Designing a nanobody against a BLUF domain-containing protein

The surface our binder covers is a patch of helix, loop and strand on a BLUF domain-containing protein from Sphingomonas parva. Small side chains line much of the helical part, with charged and hydrophobic residues around them. Everything said here about binding comes from computed structures and computed outcomes, with nothing measured.

The target sequence: MLSETLLRKRHEGKTRTASGWRRPEEGTTLKTLLFVSASRIERTEEAEQLRAIVAAGRRRNASLGVYSALVAARGHFGEVVDGPEDHVDAVMATIAGDPRHERVKVVLEQTVAGAPPRPGMDLVYSGGSLYVARYITPLIELDRGARDQAELASQLLYMIRELARACPS

The starting nanobody: QVQLVESGGGLVQPGGSLRLSCVASGFTSSFYTDNWFRQAPGKEREFVAGVFNNGGSPYYADSVKGRFTVSRDDAKNTVYLQMNSLKPEDTGVYYCKRSVLNTGRDLWGQGTQVTVSS

A model of the two together, with the target as the first chain:
Amino acid sequence: MLSETLLRKRHEGKTRTASGWRRPEEGTTLKTLLFVSASRIERTEEAEQLRAIVAAGRRRNASLGVYSALVAARGHFGEVVDGPEDHVDAVMATIAGDPRHERVKVVLEQTVAGAPPRPGMDLVYSGGSLYVARYITPLIELDRGARDQAELASQLLYMIRELARACPS
Amino acid sequence: QVQLVESGGGLVQPGGSLRLSCVASGFTSSFYTDNWFRQAPGKEREFVAGVFNNGGSPYYADSVKGRFTVSRDDAKNTVYLQMNSLKPEDTGVYYCKRSVLNTGRDLWGQGTQVTVSS
Repeated sequence: MLSETLLRKRHEGKTRTASGWRRPEEGTTLKTLLFVSASRIERTEEAEQLRAIVAAGRRRNASLGVYSALVAARGHFGEVVDGPEDHVDAVMATIAGDPRHERVKVVLEQTVAGAPPRPGMDLVYSGGSLYVARYITPLIELDRGARDQAELASQLLYMIRELARACPS
Repeated sequence: QVQLVESGGGLVQPGGSLRLSCVASGFTSSFYTDNWFRQAPGKEREFVAGVFNNGGSPYYADSVKGRFTVSRDDAKNTVYLQMNSLKPEDTGVYYCKRSVLNTGRDLWGQGTQVTVSS
């Protein structure tokens, strides 16, 4: 089921820029998703598999106008996905089906205003830091509705976006 | 409590069509994705197609684009995979997987066999 009708219903008045309103494609609603997951990648294969994930993600995201930033820490993933709503949703279906991780949990979903992102994908952290992992592990382990989820998700989103700013050219 | 049951597999000639169904029972979440996977003999399970229950366009593996269509019937709590122009390389066991995105729970069906042979 495609969302063409939903896109048409959301066309009105959603664009703006610093020098005046700049329109994205008419009907484009932008979305941010943040998810966490448990990695199924063996440590000895991690570098190769992460390169493959990023390479495939860059191609996919380019064709969909999507940007994503991935953190891999101590057997867990955290990832933000930004772009047009329908395309972010399509990317999430693919991500949820990827066998290199499991227990995918969306911990933040928000509709955003503004310009579409520059498409792409970055691996913004890969390593064994307990400090970095502390942003991810509590979100994976919390049950639905825990009072801290919104605060923890905001902290993780902030960290990922700061790492992404330090990463790309 | 929650079960996914696939059906609709069978033996078909190359160029033929099949429609697979995955019926979910006992499920109460409204935030999930449904994915189809397949596993050929001697190979690893591979992604085929997926769809997000909150809207958005379905996504397909390159090998099936244009030939397969995923759809949902919410009244029957069923997701379908329409497979057209079937090829011998489409042979395998087809599984549905539901990823419950608000909890991180993964649910798998037991699979249904598809055989494409002349």

Numbering runs sequentially along each chain and follows no antibody scheme. At the outset, the binder's CDR1 sets F31 against target V106 and T33 against target A93 and A96. In CDR2, F52 meets target D89, and Y59 meets target R60 and T94. Framework F37 covers target G97, while K97, L101 and D106 of CDR3 hydrogen-bond to the target's backbone. Every swap is made in the binder, and each mutant is compared with the parent sequence, meaning the best design up to that point.

With S99L and D106N in CDR3, is binding tightened or loosened? Greatly loosened, the prediction says. In the parent, S99 grazes target A96 and D106 hydrogen-bonds to the backbone of target R103. The mutant cannot be placed reliably, so we have no new contacts to read. Leucine adds bulk and asparagine removes a charge, and either could be responsible.

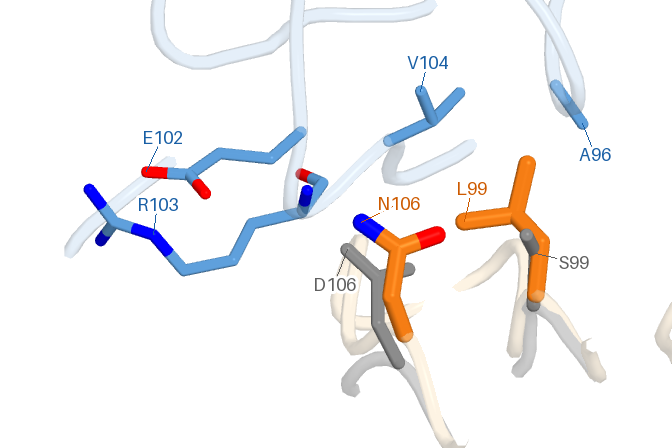
S99L and D106N near target A96, E102, R103 and V104, with old side chains in gray, new ones in orange and target residues in blue. Throughout, dashed lines are the polar contacts of just the one model drawn; a bond that most other predictions lack is treated as absent in the text.

Does the mutant with Y59H and D106S bind more tightly than the parent sequence? No; predicted binding is weaker, and its position on the target is uncertain. Histidine offers a smaller ring where Y59 lay against target R60 and T94, and serine may fall short of the backbone that D106 reached. We cannot separate the two effects.

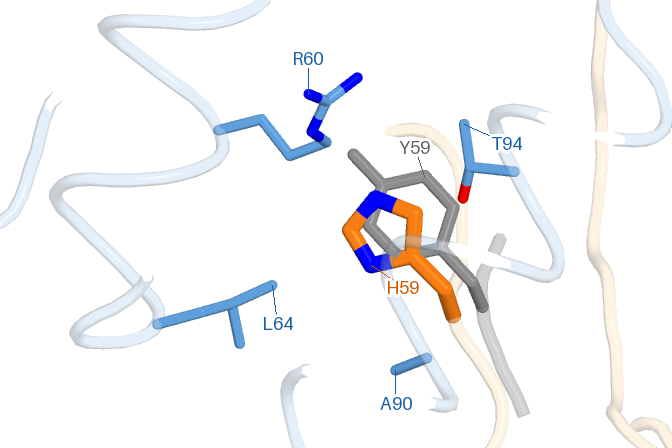
Y59H with target R60, L64, A90 and T94.

How do F52W and G55S in CDR2 alter the way the binder recognises the target? Predicted recognition is about the same. The larger tryptophan ring keeps phenylalanine's contact with target D89 and adds target L33 and M92, while S55 loses glycine's faint touch on D89. Touching more residues need not make a better design, and the parent stays.

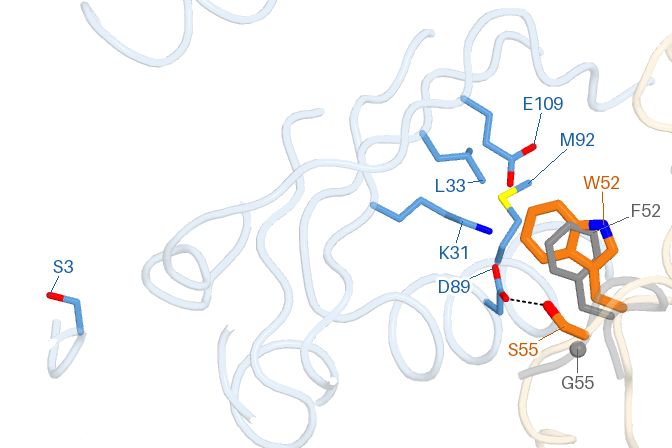
F52W and G55S with target K31, L33, D89, M92 and E109.

With N54R in CDR2 and S99V in CDR3, does the grip tighten or loosen? It tightens, by the look of the model. N54 only brushed target D89, whereas R54 forms a salt bridge with target E109, despite the like charge of target K31 nearby. V99 lightly touches target A96 and V104, and the binder shifts, bringing its L101 against target M92. The salt bridge is an appealing explanation, but neither swap is tried alone. Both enter the parent sequence.

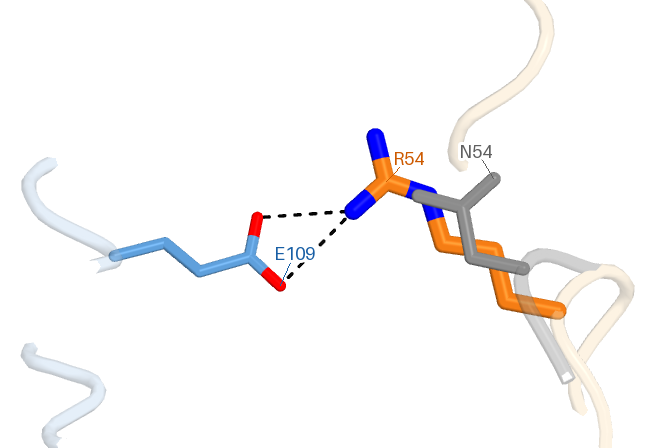
N54R with target E109.

Does a mutant carrying S57F and G104Q hold on more tightly than this new parent? No; binding is predicted to be far weaker, with no dependable placement. S57 in CDR2 just reaches target A90, and G104 in CDR3 skims target R103, V104 and K105. Both swaps put a large residue where a small one lay near the surface, so crowding is plausible at either site.

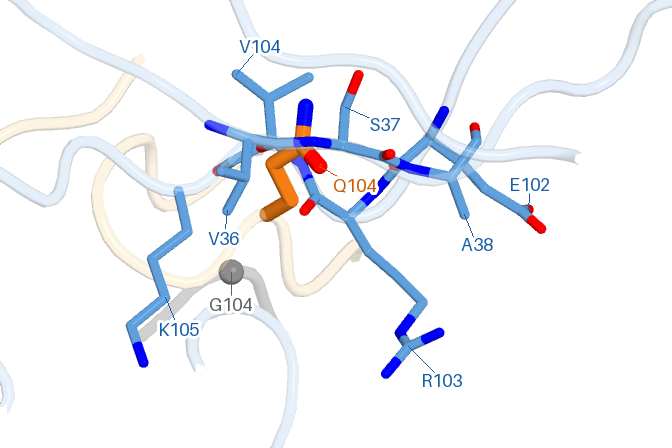
G104Q with target R103, V104 and K105.

What do Y59I and V100A do to recognition? It worsens sharply in the prediction, and the binder finds no clear position. Y59 rested against target T94, and V100 in CDR3 made slight contact with target V104. Isoleucine replaces a flat ring with a shorter, branched chain, and alanine trims the valine. Either may remove useful support.

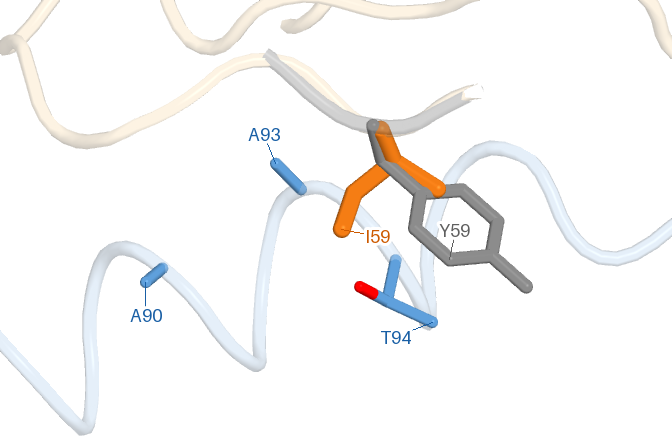
Y59I with target A90, A93 and T94.

With Y59R alone, is binding tightened or loosened? Much loosened, according to the model. Yet arginine keeps tyrosine's contact with target T94 and adds a hydrogen bond to it, while binder T33 gains contact with target A93. These contacts do not explain the loss. We might infer that this site prefers a neutral, rigid ring to a flexible, charged chain.

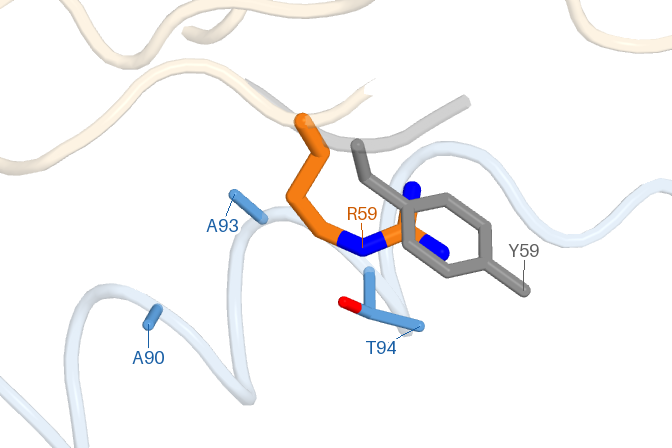
Y59R with target A90, A93 and T94.

Does the T33F mutant, changed in CDR1, bind more tightly than the parent sequence? No; its computed binding is far weaker. Threonine sat against target A96. Phenylalanine spreads across target A93, A96 and G97, while binder L101 loses target M92. Because those alanines and the glycine let a partner come very close, a bulky ring may hold the rest of the binder away.

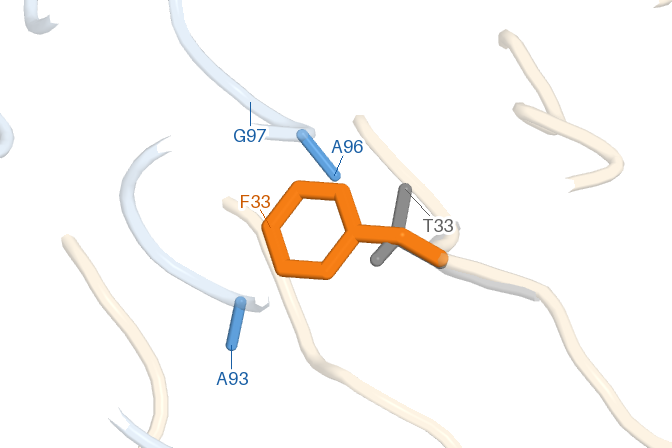
T33F with target A93, A96 and G97.

How does P58T in CDR2 alter recognition? Predicted recognition improves greatly. Neither proline nor threonine makes a lasting contact with the target, and binder L101 again loses target M92, so the contacts give no reason for the gain. Replacing proline frees the backbone and restores an amide hydrogen, which may help neighbouring Y59 settle. P58T is carried forward.

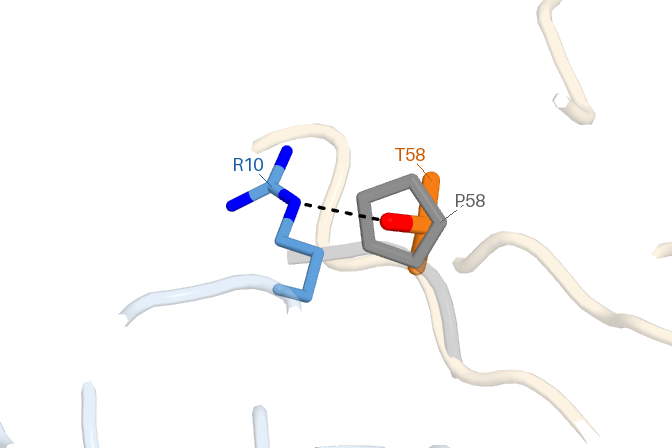
P58T with target R10.

With T33M, is the binder's hold tightened or loosened? Loosened, by the look of the prediction. Methionine keeps threonine's contact with target A96 and extends to target A93. It is more flexible than phenylalanine, yet both larger, more hydrophobic residues fare worse than threonine, which suggests that this position suits something compact.

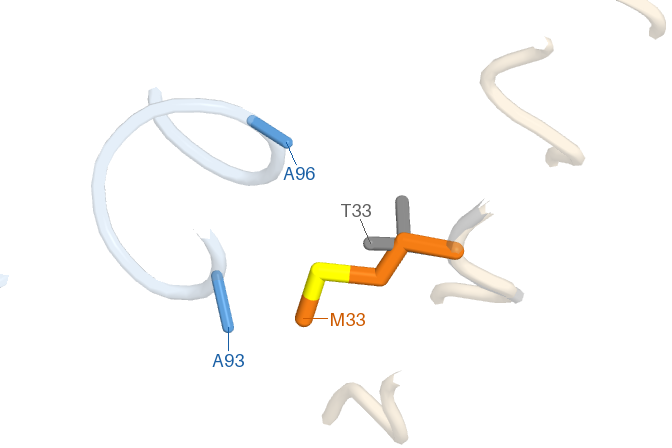
T33M with target A93 and A96.

Does the mutant with N35Y in CDR1 and F52L in CDR2 bind more tightly? No; modelled binding is weaker. N35 hardly reached target G97, whereas Y35 lies against it and hydrogen-bonds to the backbone of target A93 and G97. L52 keeps target D89 and adds A93. But the binder shifts: F31, Y59 and L101 gain target L33, A90 and M92 respectively, while T33, F47 and Y59 lose target A96, G97 and T94. The new contacts may not repay that rearrangement.

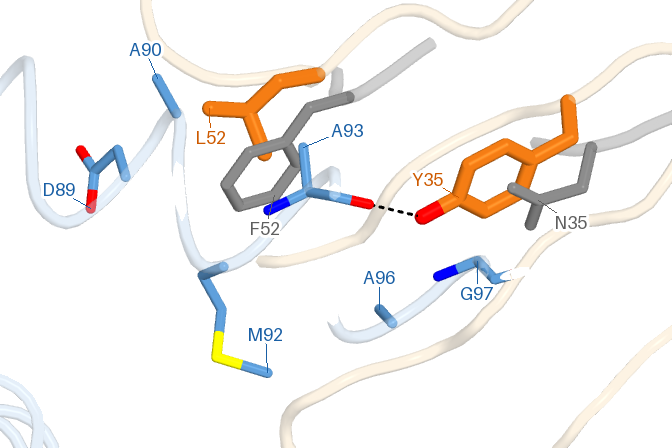
N35Y and F52L with target D89, M92, A93 and G97.

How does L101T in CDR3 change recognition? It is predicted to worsen greatly, leaving no trustworthy model of the complex. L101 nestles against target V104 and V106 and makes a backbone-to-backbone hydrogen bond with V106. Threonine could in principle make that same bond, so the likelier loss is leucine's hydrophobic side chain, which covers the valines and may steady the pairing.

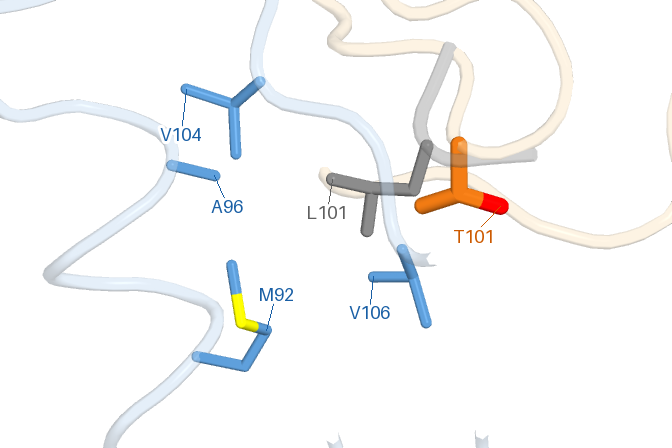
L101T with target M92, A96, V104 and V106.

With G104D and D106T in CDR3, is binding tightened or loosened? Far looser, the computation suggests, with the binder's placement unresolved. D106 hydrogen-bonded to the backbone of target R103 but sat near the like charge of target E102. Threonine removes that charge, while aspartate introduces another where G104 skimmed target R103 to K105. The positive residues there apparently do not rescue the pair.

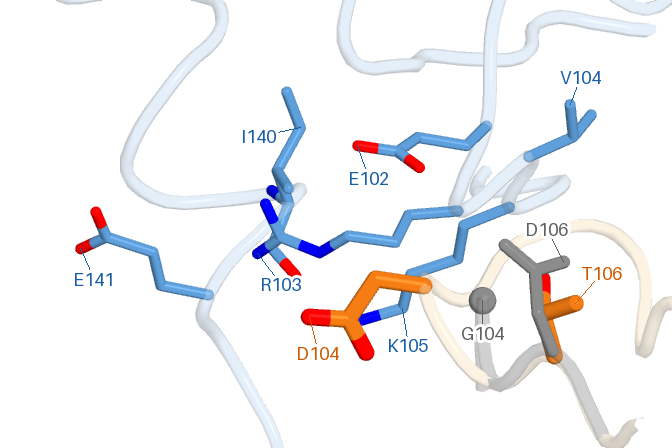
G104D and D106T with target E102, R103, V104 and K105.

Does the mutant with Y59M and G104E bind more tightly than the parent sequence? No; we expect far weaker binding, and no convincing arrangement emerges. In this parent, Y59 lies against target A93 and T94 and hydrogen-bonds to the A93 backbone, which methionine's side chain is ill suited to do. Every replacement of binder G104 has accompanied a large loss, though always with a second swap.

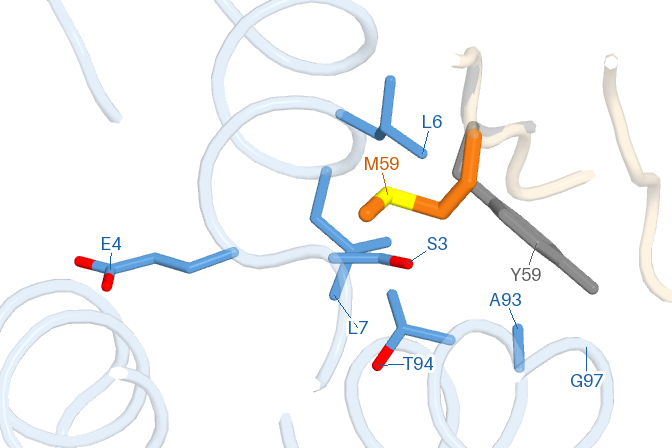
Y59M with target A93, T94 and G97.

How do D34T in CDR1 and N102S in CDR3 alter recognition? It improves in the prediction. Position 34 has no steady target contact before or after, and S102 grazes target K105 just as asparagine did. The binder shifts, however: F31 gains target E109, N35 hydrogen-bonds to the backbone of target A93, F47 moves from target G97 to T94, and D106 loses its bond to target R103. The benefit seems indirect and cannot be assigned to one swap. Both join the parent sequence.

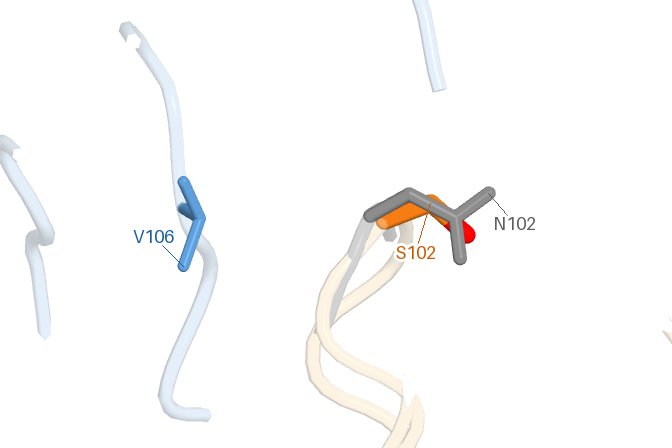
N102S with target V106.

With V51F in CDR2 and V99Y in CDR3, is binding tightened or loosened? Substantially loosened, as modelled, and the binder cannot be positioned with confidence. V51 only brushed target A93, while V99 now sits snugly against target A96. Aromatic rings at these sites may be too large for the space over the alanines.

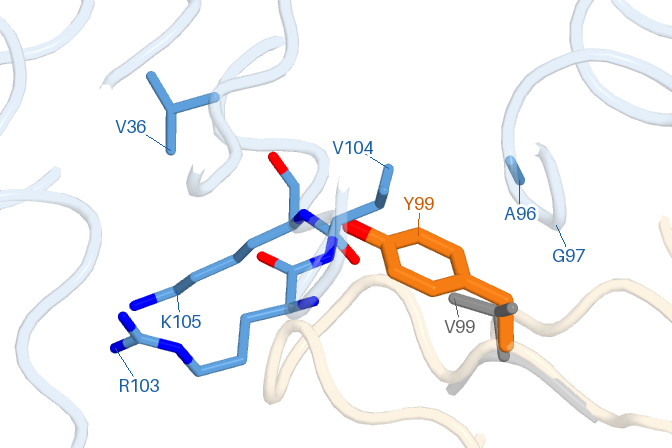
V99Y with target A96, G97, R103 and V104.

Does the F31Y mutant, changed in CDR1, bind more tightly? No, predicted binding is essentially unchanged. Tyrosine preserves phenylalanine's contacts with target V106 and E109 and adds a hydrogen bond to E109. That bond may simply replace ones the groups would make with water. The parent keeps F31.

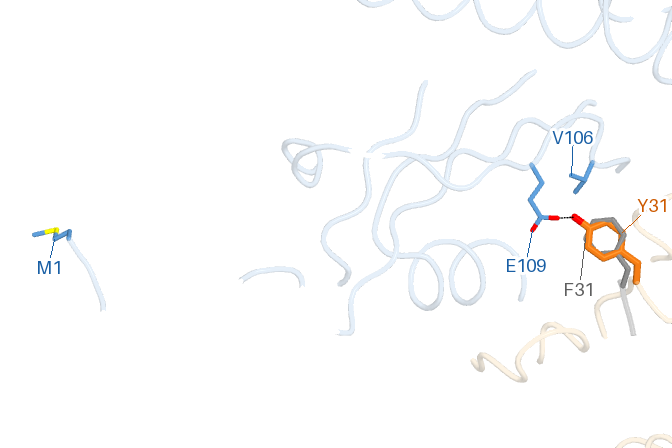
F31Y with target V106 and E109.

What does F52H do to recognition? Predicted recognition worsens greatly, with no reliable placement of the binder. F52 lay against target D89 and M92. Histidine might seem a natural partner for aspartate, but it is smaller and more polar than phenylalanine. Since tryptophan was tolerated in an earlier pair, a broad hydrophobic face is probably what matters here.

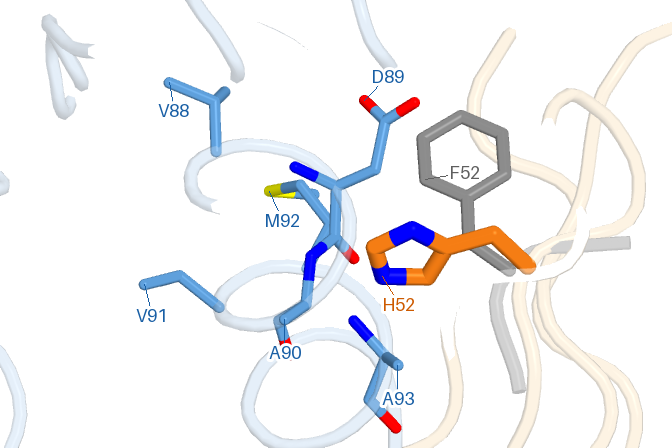
F52H with target D89, M92 and A93.

The best design overall carries D34T, N54R, P58T, S99V and N102S. Its interface is modelled with confidence, and it is predicted to bind far better than the starting nanobody.

Its sequence: QVQLVESGGGLVQPGGSLRLSCVASGFTSSFYTTNWFRQAPGKEREFVAGVFNRGGSTYYADSVKGRFTVSRDDAKNTVYLQMNSLKPEDTGVYYCKRVVLSTGRDLWGQGTQVTVSS

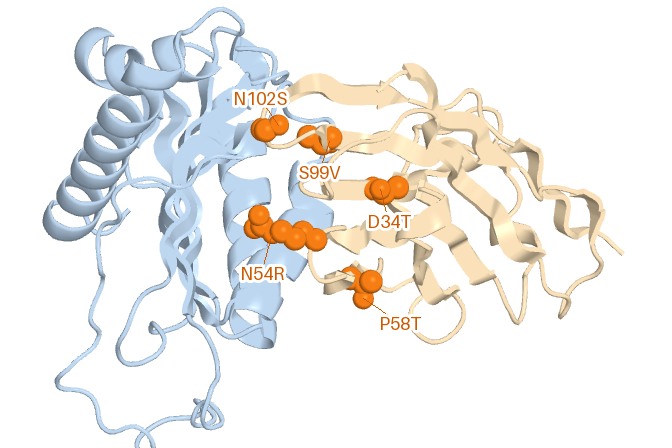
The final complex, with the target in pale blue, the binder in pale orange and side chains that differ from the start as orange spheres.

So what does this target want from a binder? The predictions favor compact side chains over target A96, supplied by binder T33 and V99, with larger hydrophobic residues around them. These are leucine at 101 against target V106, a broad aromatic ring at 52 over target D89 and M92, and tyrosine at 59 against target R60, L64 and T94. Either phenylalanine or tyrosine serves at binder position 31, and framework F37 and F47 cover target G97 and T94.

Polar contacts complete the favored design. Binder N35, S57, K97 and L101 hydrogen-bond to the backbone of target A93, D86, G97 and V106 respectively, and R54 pairs with target E109, although the separate worth of these bonds is untested. The predictions also favor threonine over proline at binder position 58, which makes no steady contact at all.

They disfavor bulk at binder position 33, histidine at 52, arginine at 59 and threonine at 101. Paired swaps suggest, less firmly, keeping binder G104 and D106 and avoiding large residues at 51, 57 and 99. On this surface, the predictions favor side chains that fit the available space over ones that merely add contacts.